Client: My target is a bacterial MmcQ/YjbR family DNA-binding protein: MPRDIAGDLARLALSLPETQQRETWGEQTFRVQDKIFLTLSPDGALASLRTTMEQQTELIAMDPTSFSVAPYTGRFGWVLVHLATVDPDLVGEFVVAAWRRTAPRRVVASYERATVDGEDTGRVGRRRSL

The starting binder is a nanobody: QVQLQESGGGLVQAGGSLRLSCAASGSISEIAGQGWYRQAPGKQRELVAHSGLLGTTKYADSVKGRFTISRDNAKNTVYLQMNSLKPEDTAVYYCNAGDISNIDGDNAYWGQGTQVTVSS

The two are predicted to dock like this:
């Protein structure tokens, strides 16, 4: 089966508390508290992520084939992602980080406790330091 | 508040060209995307072109190869270059744009429209 990285990212984003998906100007946007943190192109080839300026620089340096400055919004720390070449685990981590930065602190704290405390049967959710 | 103002419409002969402009003013700080729609008499409003947050564009099949959307963020202005115009392109053209932080409903901003008339 060909990998559906865009679909995997959509499912990951929607698993995060209070995340809503809305199509806007032909693109799929994922939002919490009225703020977009992930956008996917209709053909599944591109994503953009809200990051920090420091994270944007780091990602581009790490993998310049997959990451570049987002058009129009790059000066606000958005990064453009080419989904055919990106490491899917890496981009997934940054989707969760974008949500964490965007969601209310109480919602994030509850999510972090649930992923640490409630997972005795298998994979443990990873905490990411900023 | 954001206000959108279209300009550049008018009367043109078939085969001619027009460039529509849509200037955004007010408190817009992050443009999420912009688009152009048109409505001919007796018809529903239809998409002409839009450009999203990723910089991707989509065109209605009826205008592909003839129309080009572009924008100048320094001027908060979106453009629609219309070439090889046909009488079927006659319509009121509307600009649409939104702020990246607006997720509730269809709260995109709309201009008042500009008439394009293509004579045969």
């Amino acid at each position: 089966m060909p990998r559906d990285i865009a679909g995997d990212l959509a499912r990951l984003a929607l698993s995060l508390p209070e995340t809503q998906q809305r199509e806007t100007w032909g693109e799929q946007t994922f939002r919490v508290q009225d703020k977009i943190f992930l956008t996917l192109s209709p053909d599944g080839a591109l994503a953009s992520l809200r990051t920090t300026m420091e994270q944007q620089t780091e990602l581009i340096a790490m993998d310049p084939t997959s990451f570049s400055v987002a058009p129009y919004t790059g000066r606000f720390g958005w990064v453009l992602v080419h989904l055919a070449t990106v490491d899917p685990d890496l981009v997934g981590e940054f989707v969760v980080a974008a949500w964490r930065r965007t969601a209310p602190r109480r919602v994030v704290a509850s999510y972090e406790r649930a992923t640490v405390d409630g997972e005795d049967t298998g994979r443990v959710g990873r905490r990411r330091s900023l | 508040q954001v206000q959108l103002q279209e300009s550049g419409g008018g009367l043109v002969q078939a085969g001619g060209s027009l460039r529509l402009s849509c200037a955004a003013s007010g408190s817009i700080s992050e443009i999420a995307g912009q688009g152009w729609y048109r409505q001919a008499p007796g018809k529903q409003r239809e998409l002409v072109a839009h450009s999203g947050l990723l910089g991707t564009t989509k065109y209605a099949d009826s205008v592909k190869g003839r129309f080009t959307i572009s924008r100048d963020n320094a001027k908060n202005t979106v453009y629609l270059q219309m070439n090889s115009l046909k009488p079927e392109d006659t319509a009121v053209y509307y600009c649409n744009a939104g702020d990246i932080s607006n997720i509730d409903g269809d709260n995109a901003y709309w201009g008042q429209g500009t008439q394009v008339t293509v004579s045969s």

How does it sit?

Consultant: All structures and binding outcomes here are predictions, with no measurements behind them. Numbering is sequential along each chain. In the binder's CDR2, L54 nestles among target T39 to S41 and L46 to S48, while T56 and the backbones of L53 and L54 hydrogen-bond to target E27. Binder H50 and N96 meet target W25, and binder E30, R71 and I100 cover the target's aromatic-rich stretch from Y72 to W78.

Client: What does the substitution G35L in CDR1 do?

Consultant: It comes out level in the prediction, so the start remains the baseline. Leucine rests against target W25, which glycine only grazes, but binder H50 loses that ring, possibly cancelling the gain.

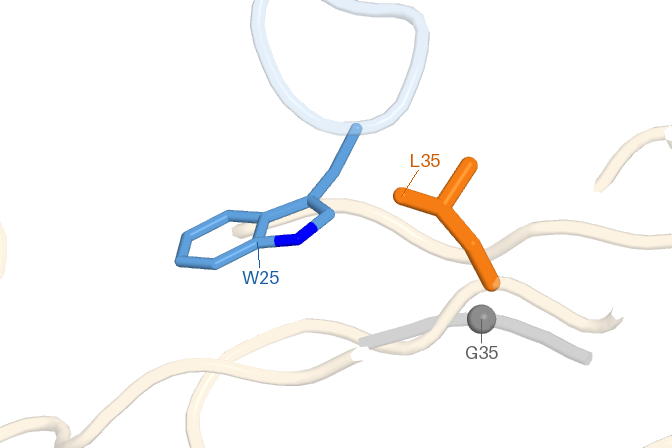
G35L beside target W25, with the old side chain gray, the new orange and target residues blue. Here and below, any dashes link polar atoms that lie close in one sampled model; the text goes by what most predictions agree on, which may be fewer bonds.

Client: And G33R in CDR1 with I100V in CDR3?

Consultant: That variant comes out behind. Arginine gains contact with target W25, but the shorter valine gives up isoleucine's packing against target T73 and W78. Either substitution could be responsible.

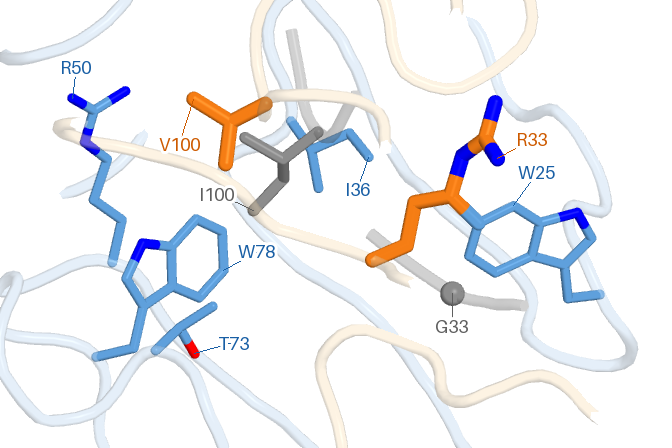
G33R and I100V with target W25, T73 and W78.

Client: What about G33K with D104M in CDR3?

Consultant: It falls far behind. In the baseline, G33 skims target W25 and D104 sits near the like-charged target D34. The variant cannot be placed reliably, so contacts offer no explanation.

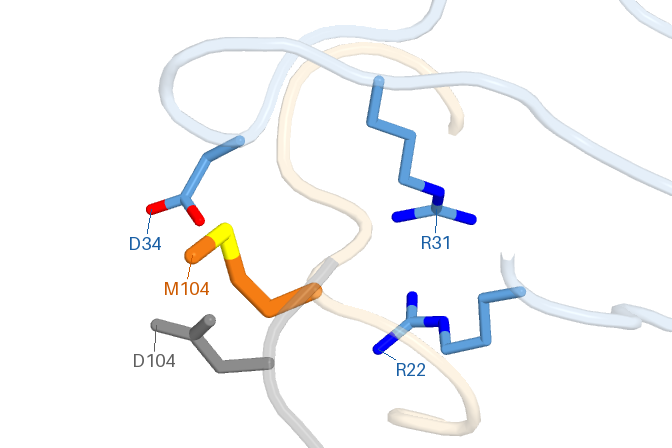
D104M, overlaid on the earlier pose, near target R22, R31 and D34.

Client: How does L54I fare?

Consultant: It ties with the baseline. Isoleucine keeps leucine's pocket contacts and the backbone hydrogen bond to target E27, suggesting that either aliphatic shape fits.

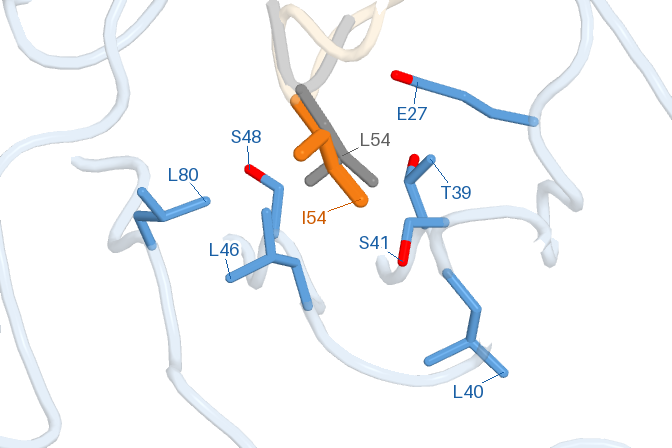
L54I among target E27, T39, L46 and S48.

Client: Suppose L53K is paired with G98V in CDR3?

Consultant: The prediction puts the pair behind. Lysine trades leucine's packing against target T39 for contact and a hydrogen bond with target T73, while valine presses closer than glycine to target W25. Losing a hydrophobic contact or a flexible glycine might be the cost.

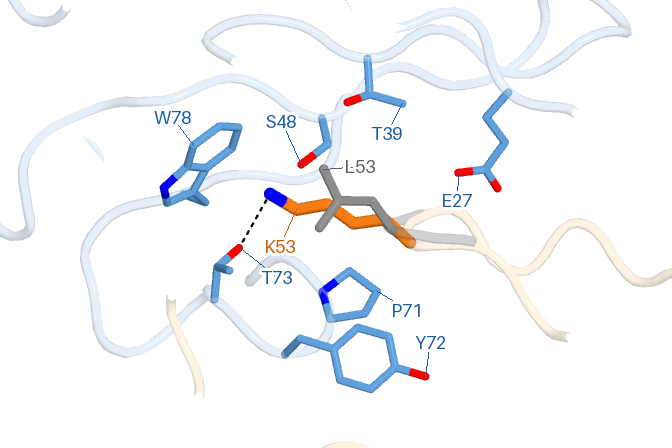
L53K with target E27, T39 and T73.

Client: What of S101Y and I103V in CDR3?

Consultant: Together they make little difference. Serine has no stable partner, whereas tyrosine lies against target R50 and F76 and hydrogen-bonds to the latter's backbone. Valine stays peripheral, like isoleucine. The added contacts bring no evident benefit.

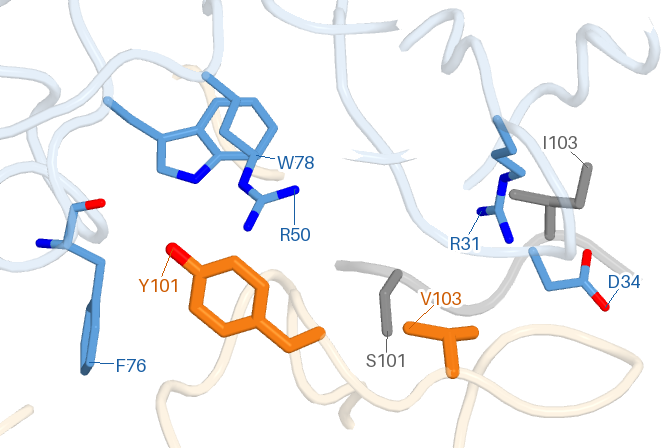
S101Y and I103V near target R31, R50 and F76, with the old binder overlaid on the new pose.

Client: And E30A with A32V in CDR1?

Consultant: This variant comes out ahead and becomes the baseline. Alanine keeps glutamate's contact with target F76 without the charge. Position 32, previously just brushing target W25, now packs against target T73. Nonpolar side chains plausibly suit this patch, though neither substitution can be credited alone.

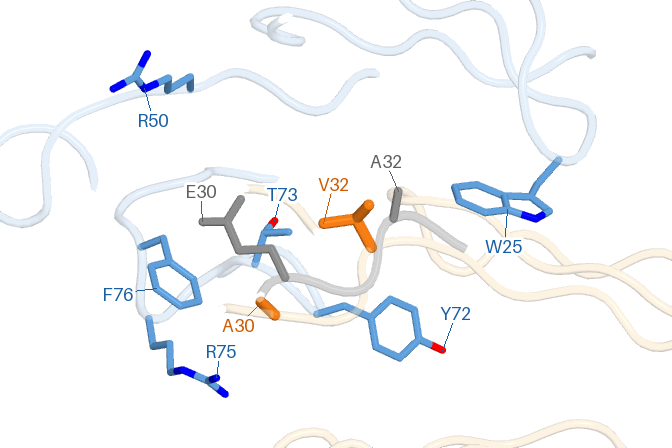
E30A and A32V with target W25, T73 and F76.

Client: From there, what does G98R do?

Consultant: It lands behind, although arginine leans on target W25, which glycine hardly reaches. Both variants that enlarge this position trail, so CDR3 may need glycine's compactness or flexibility.

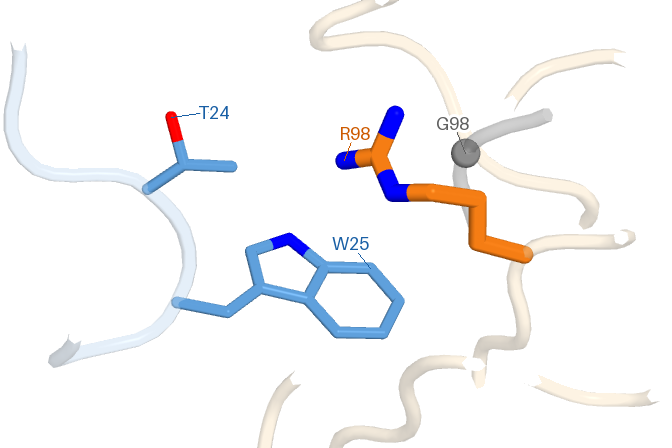
G98R beside target T24 and W25.

Client: How about S51R with L54F in CDR2?

Consultant: They come out far behind. Arginine, like serine, scarcely meets the target. Phenylalanine keeps the pocket contacts and adds target L80, but binder V32 and I100 lose target T73 and F76, respectively. Extra bulk at either position may shift the neighboring loops.

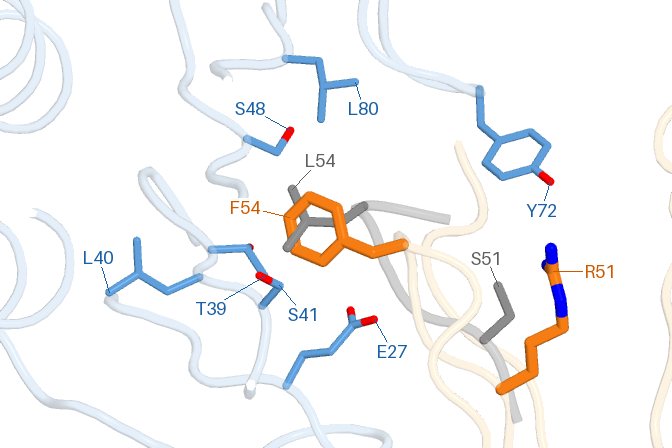
S51R and L54F with target T39, Y72 and L80.

Client: What happens with G52S, in the same loop?

Consultant: The prediction places it far behind. Glycine lightly touches target W25, E27 and Y72. Serine hydrogen-bonds to that glutamate, but binder L54 loses target T39, suggesting that the new bond disturbs the loop's seating.

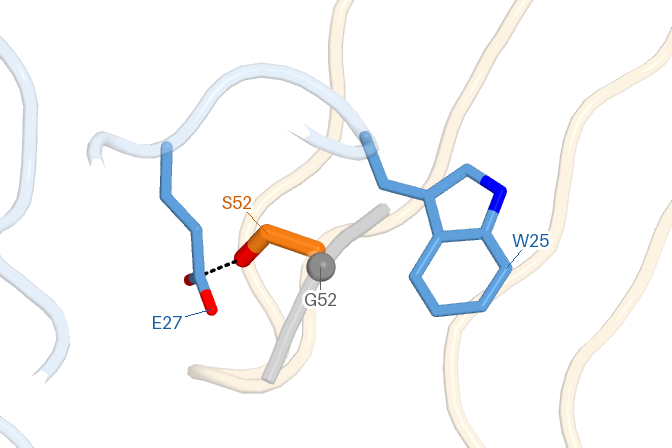
G52S beside target W25 and E27.

Client: And S101D?

Consultant: It comes out even. Serine has no lasting contact and aspartate only grazes target K35, probably too little for the opposite charges to matter.

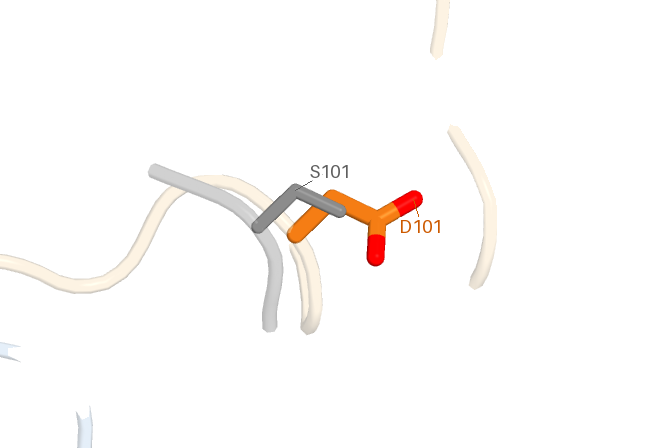
S101D, with no target residue close enough to draw.

Client: What does G52L give?

Consultant: A variant far behind the baseline. Leucine packs against target W25 and E27, which glycine only skims, but binder S29, A30 and I100 lose their contacts with target R75, F76 and T73, respectively. A large side chain here may lever that patch away.

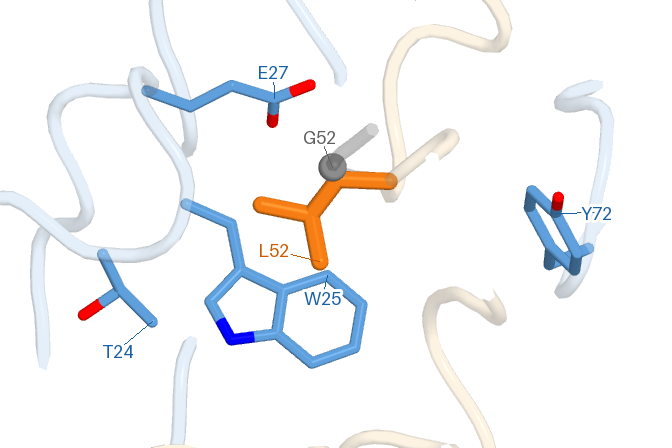
G52L among target T24, W25, E27 and Y72.

Client: How does L54H compare?

Consultant: It drops far behind. Histidine occupies leucine's pocket and adds hydrogen bonds to target E27, T39 and S48. These presumably fail to repay the cost of burying a polar ring.

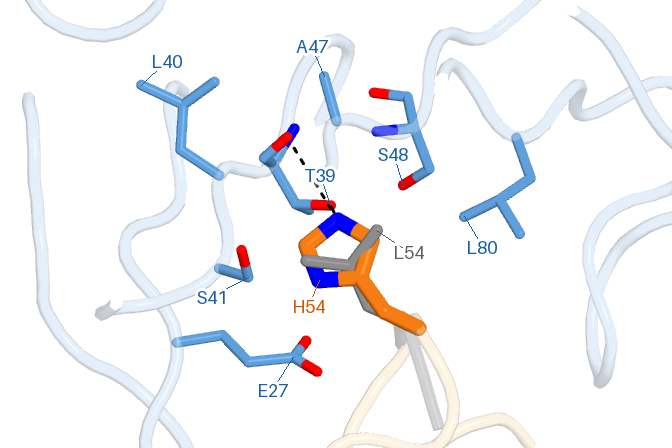
L54H with target E27, T39 and S48.

Client: And N96D in CDR3?

Consultant: The prediction is essentially unchanged. Both side chains hydrogen-bond to target W25, consistent with either offering an oxygen to the indole NH.

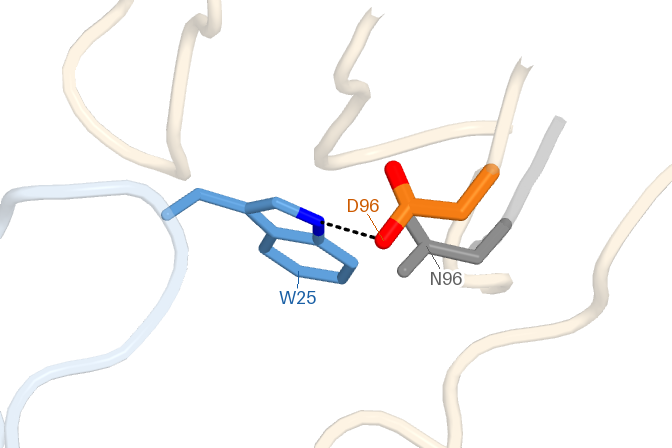
N96D beside target W25.

Client: What about L54S with its neighbor G55Y?

Consultant: That pair comes out behind. Serine adds a hydrogen bond to target E27 but abandons leucine's packing. Tyrosine settles against target P71 and Y72, which glycine scarcely reaches. The emptied pocket is the likelier cost, though the effects are not separated.

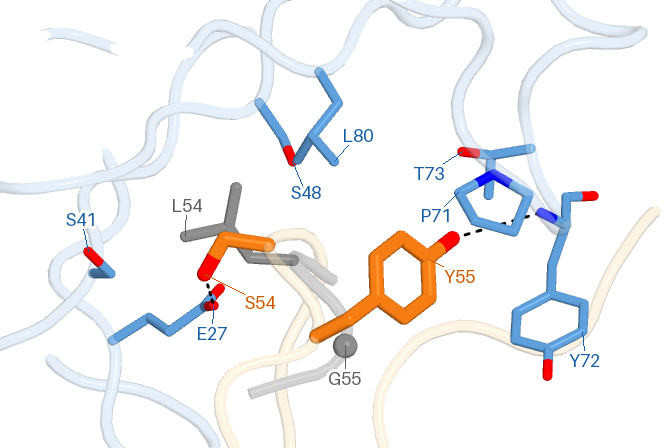
L54S and G55Y with target E27, S48, P71 and Y72.

Client: What does S51P do?

Consultant: It comes out ahead in the prediction and is carried forward as the baseline. Serine only brushes target W25, whereas proline packs against target Y72. Binder V32 also gains that tyrosine, and binder Y37 and the I31 backbone hydrogen-bond to target W25 and R75, respectively. Binder A30 and R71 lose their aromatic partners. Proline may stiffen CDR2 in a shape that suits this surface.

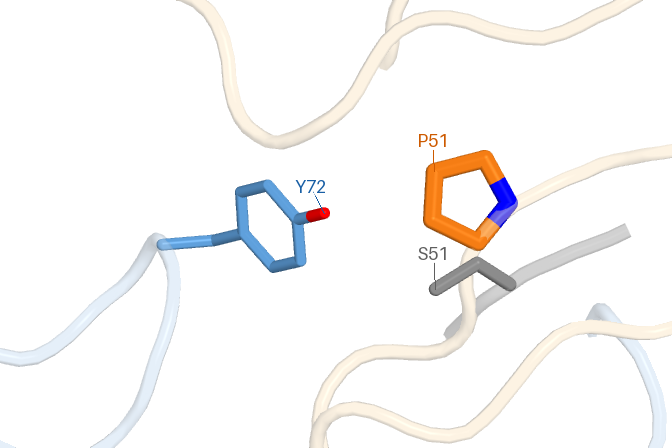
S51P beside target Y72.

Client: And I103A?

Consultant: It stays level. In this baseline isoleucine touches target W25 and I36, and alanine keeps only the tryptophan. New backbone hydrogen bonds from binder S101 and N102 may compensate.

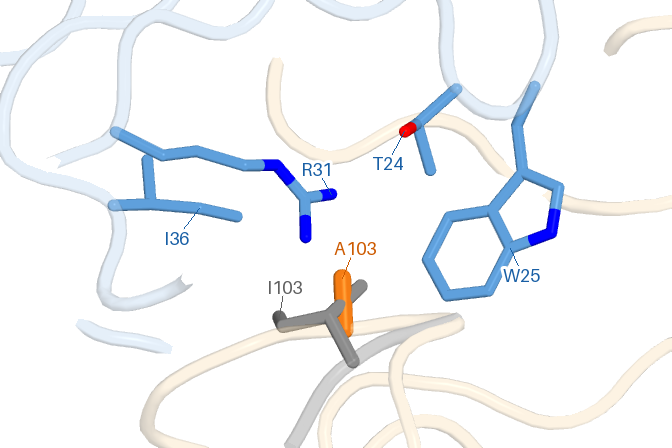
I103A with target W25, R31 and I36.

Client: How about G52A with D104G?

Consultant: Neither ahead nor behind. Alanine makes firmer contact than glycine with target E27, while binder T56 loses its bond there. Removing aspartate sacrifices salt bridges to target R22 and R31 and a hydrogen bond to target T24, though the CDR3 backbone now bonds to both arginines, perhaps making up the difference.

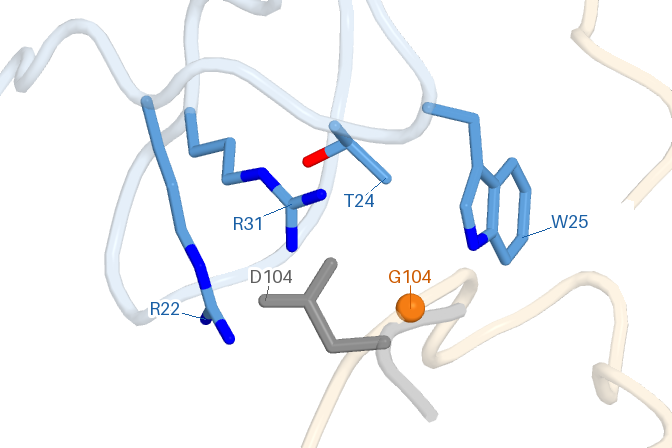
D104G with target R22, T24 and R31.

Client: Which design is best overall?

Consultant: The one carrying E30A, A32V and S51P, which comes out far ahead of the start in the prediction, with a confidently modelled interface: QVQLQESGGGLVQAGGSLRLSCAASGSISAIVGQGWYRQAPGKQRELVAHPGLLGTTKYADSVKGRFTISRDNAKNTVYLQMNSLKPEDTAVYYCNAGDISNIDGDNAYWGQGTQVTVSS

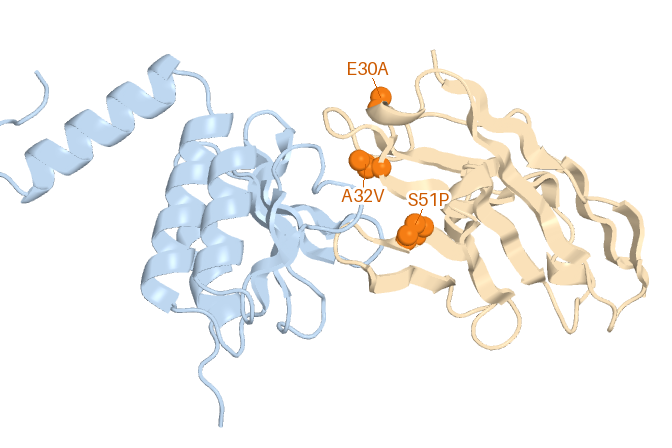
The final complex, with the target pale blue, the binder pale orange and the E30A, A32V and S51P side chains as orange spheres.

Client: So what does this target want from a binder?

Consultant: The predictions favor leucine or isoleucine at binder position 54, filling the pocket around target T39 and L46 while the CDR2 backbone bonds to target E27. They favor proline at 51 against target Y72, and alanine at 30 paired with valine at 32, the valine meeting target Y72 and T73. Binder I100 covers target T73 and F76, and a hydrogen-bond acceptor at 96 suits target W25. Binder positions 101 and 103 look permissive.

They disfavor histidine at binder position 54, serine or leucine at 52, and arginine at 98. Glycine is the safer choice at 52 and 98, although alanine at 52 is tolerated alongside D104G. Phenylalanine or serine at 54 and basic residues at 33, 51 or 53 are suspect, but appear only in paired substitutions. Above all, the predictions favor keeping CDR2 and the target's aromatic patch engaged over simply adding contacts.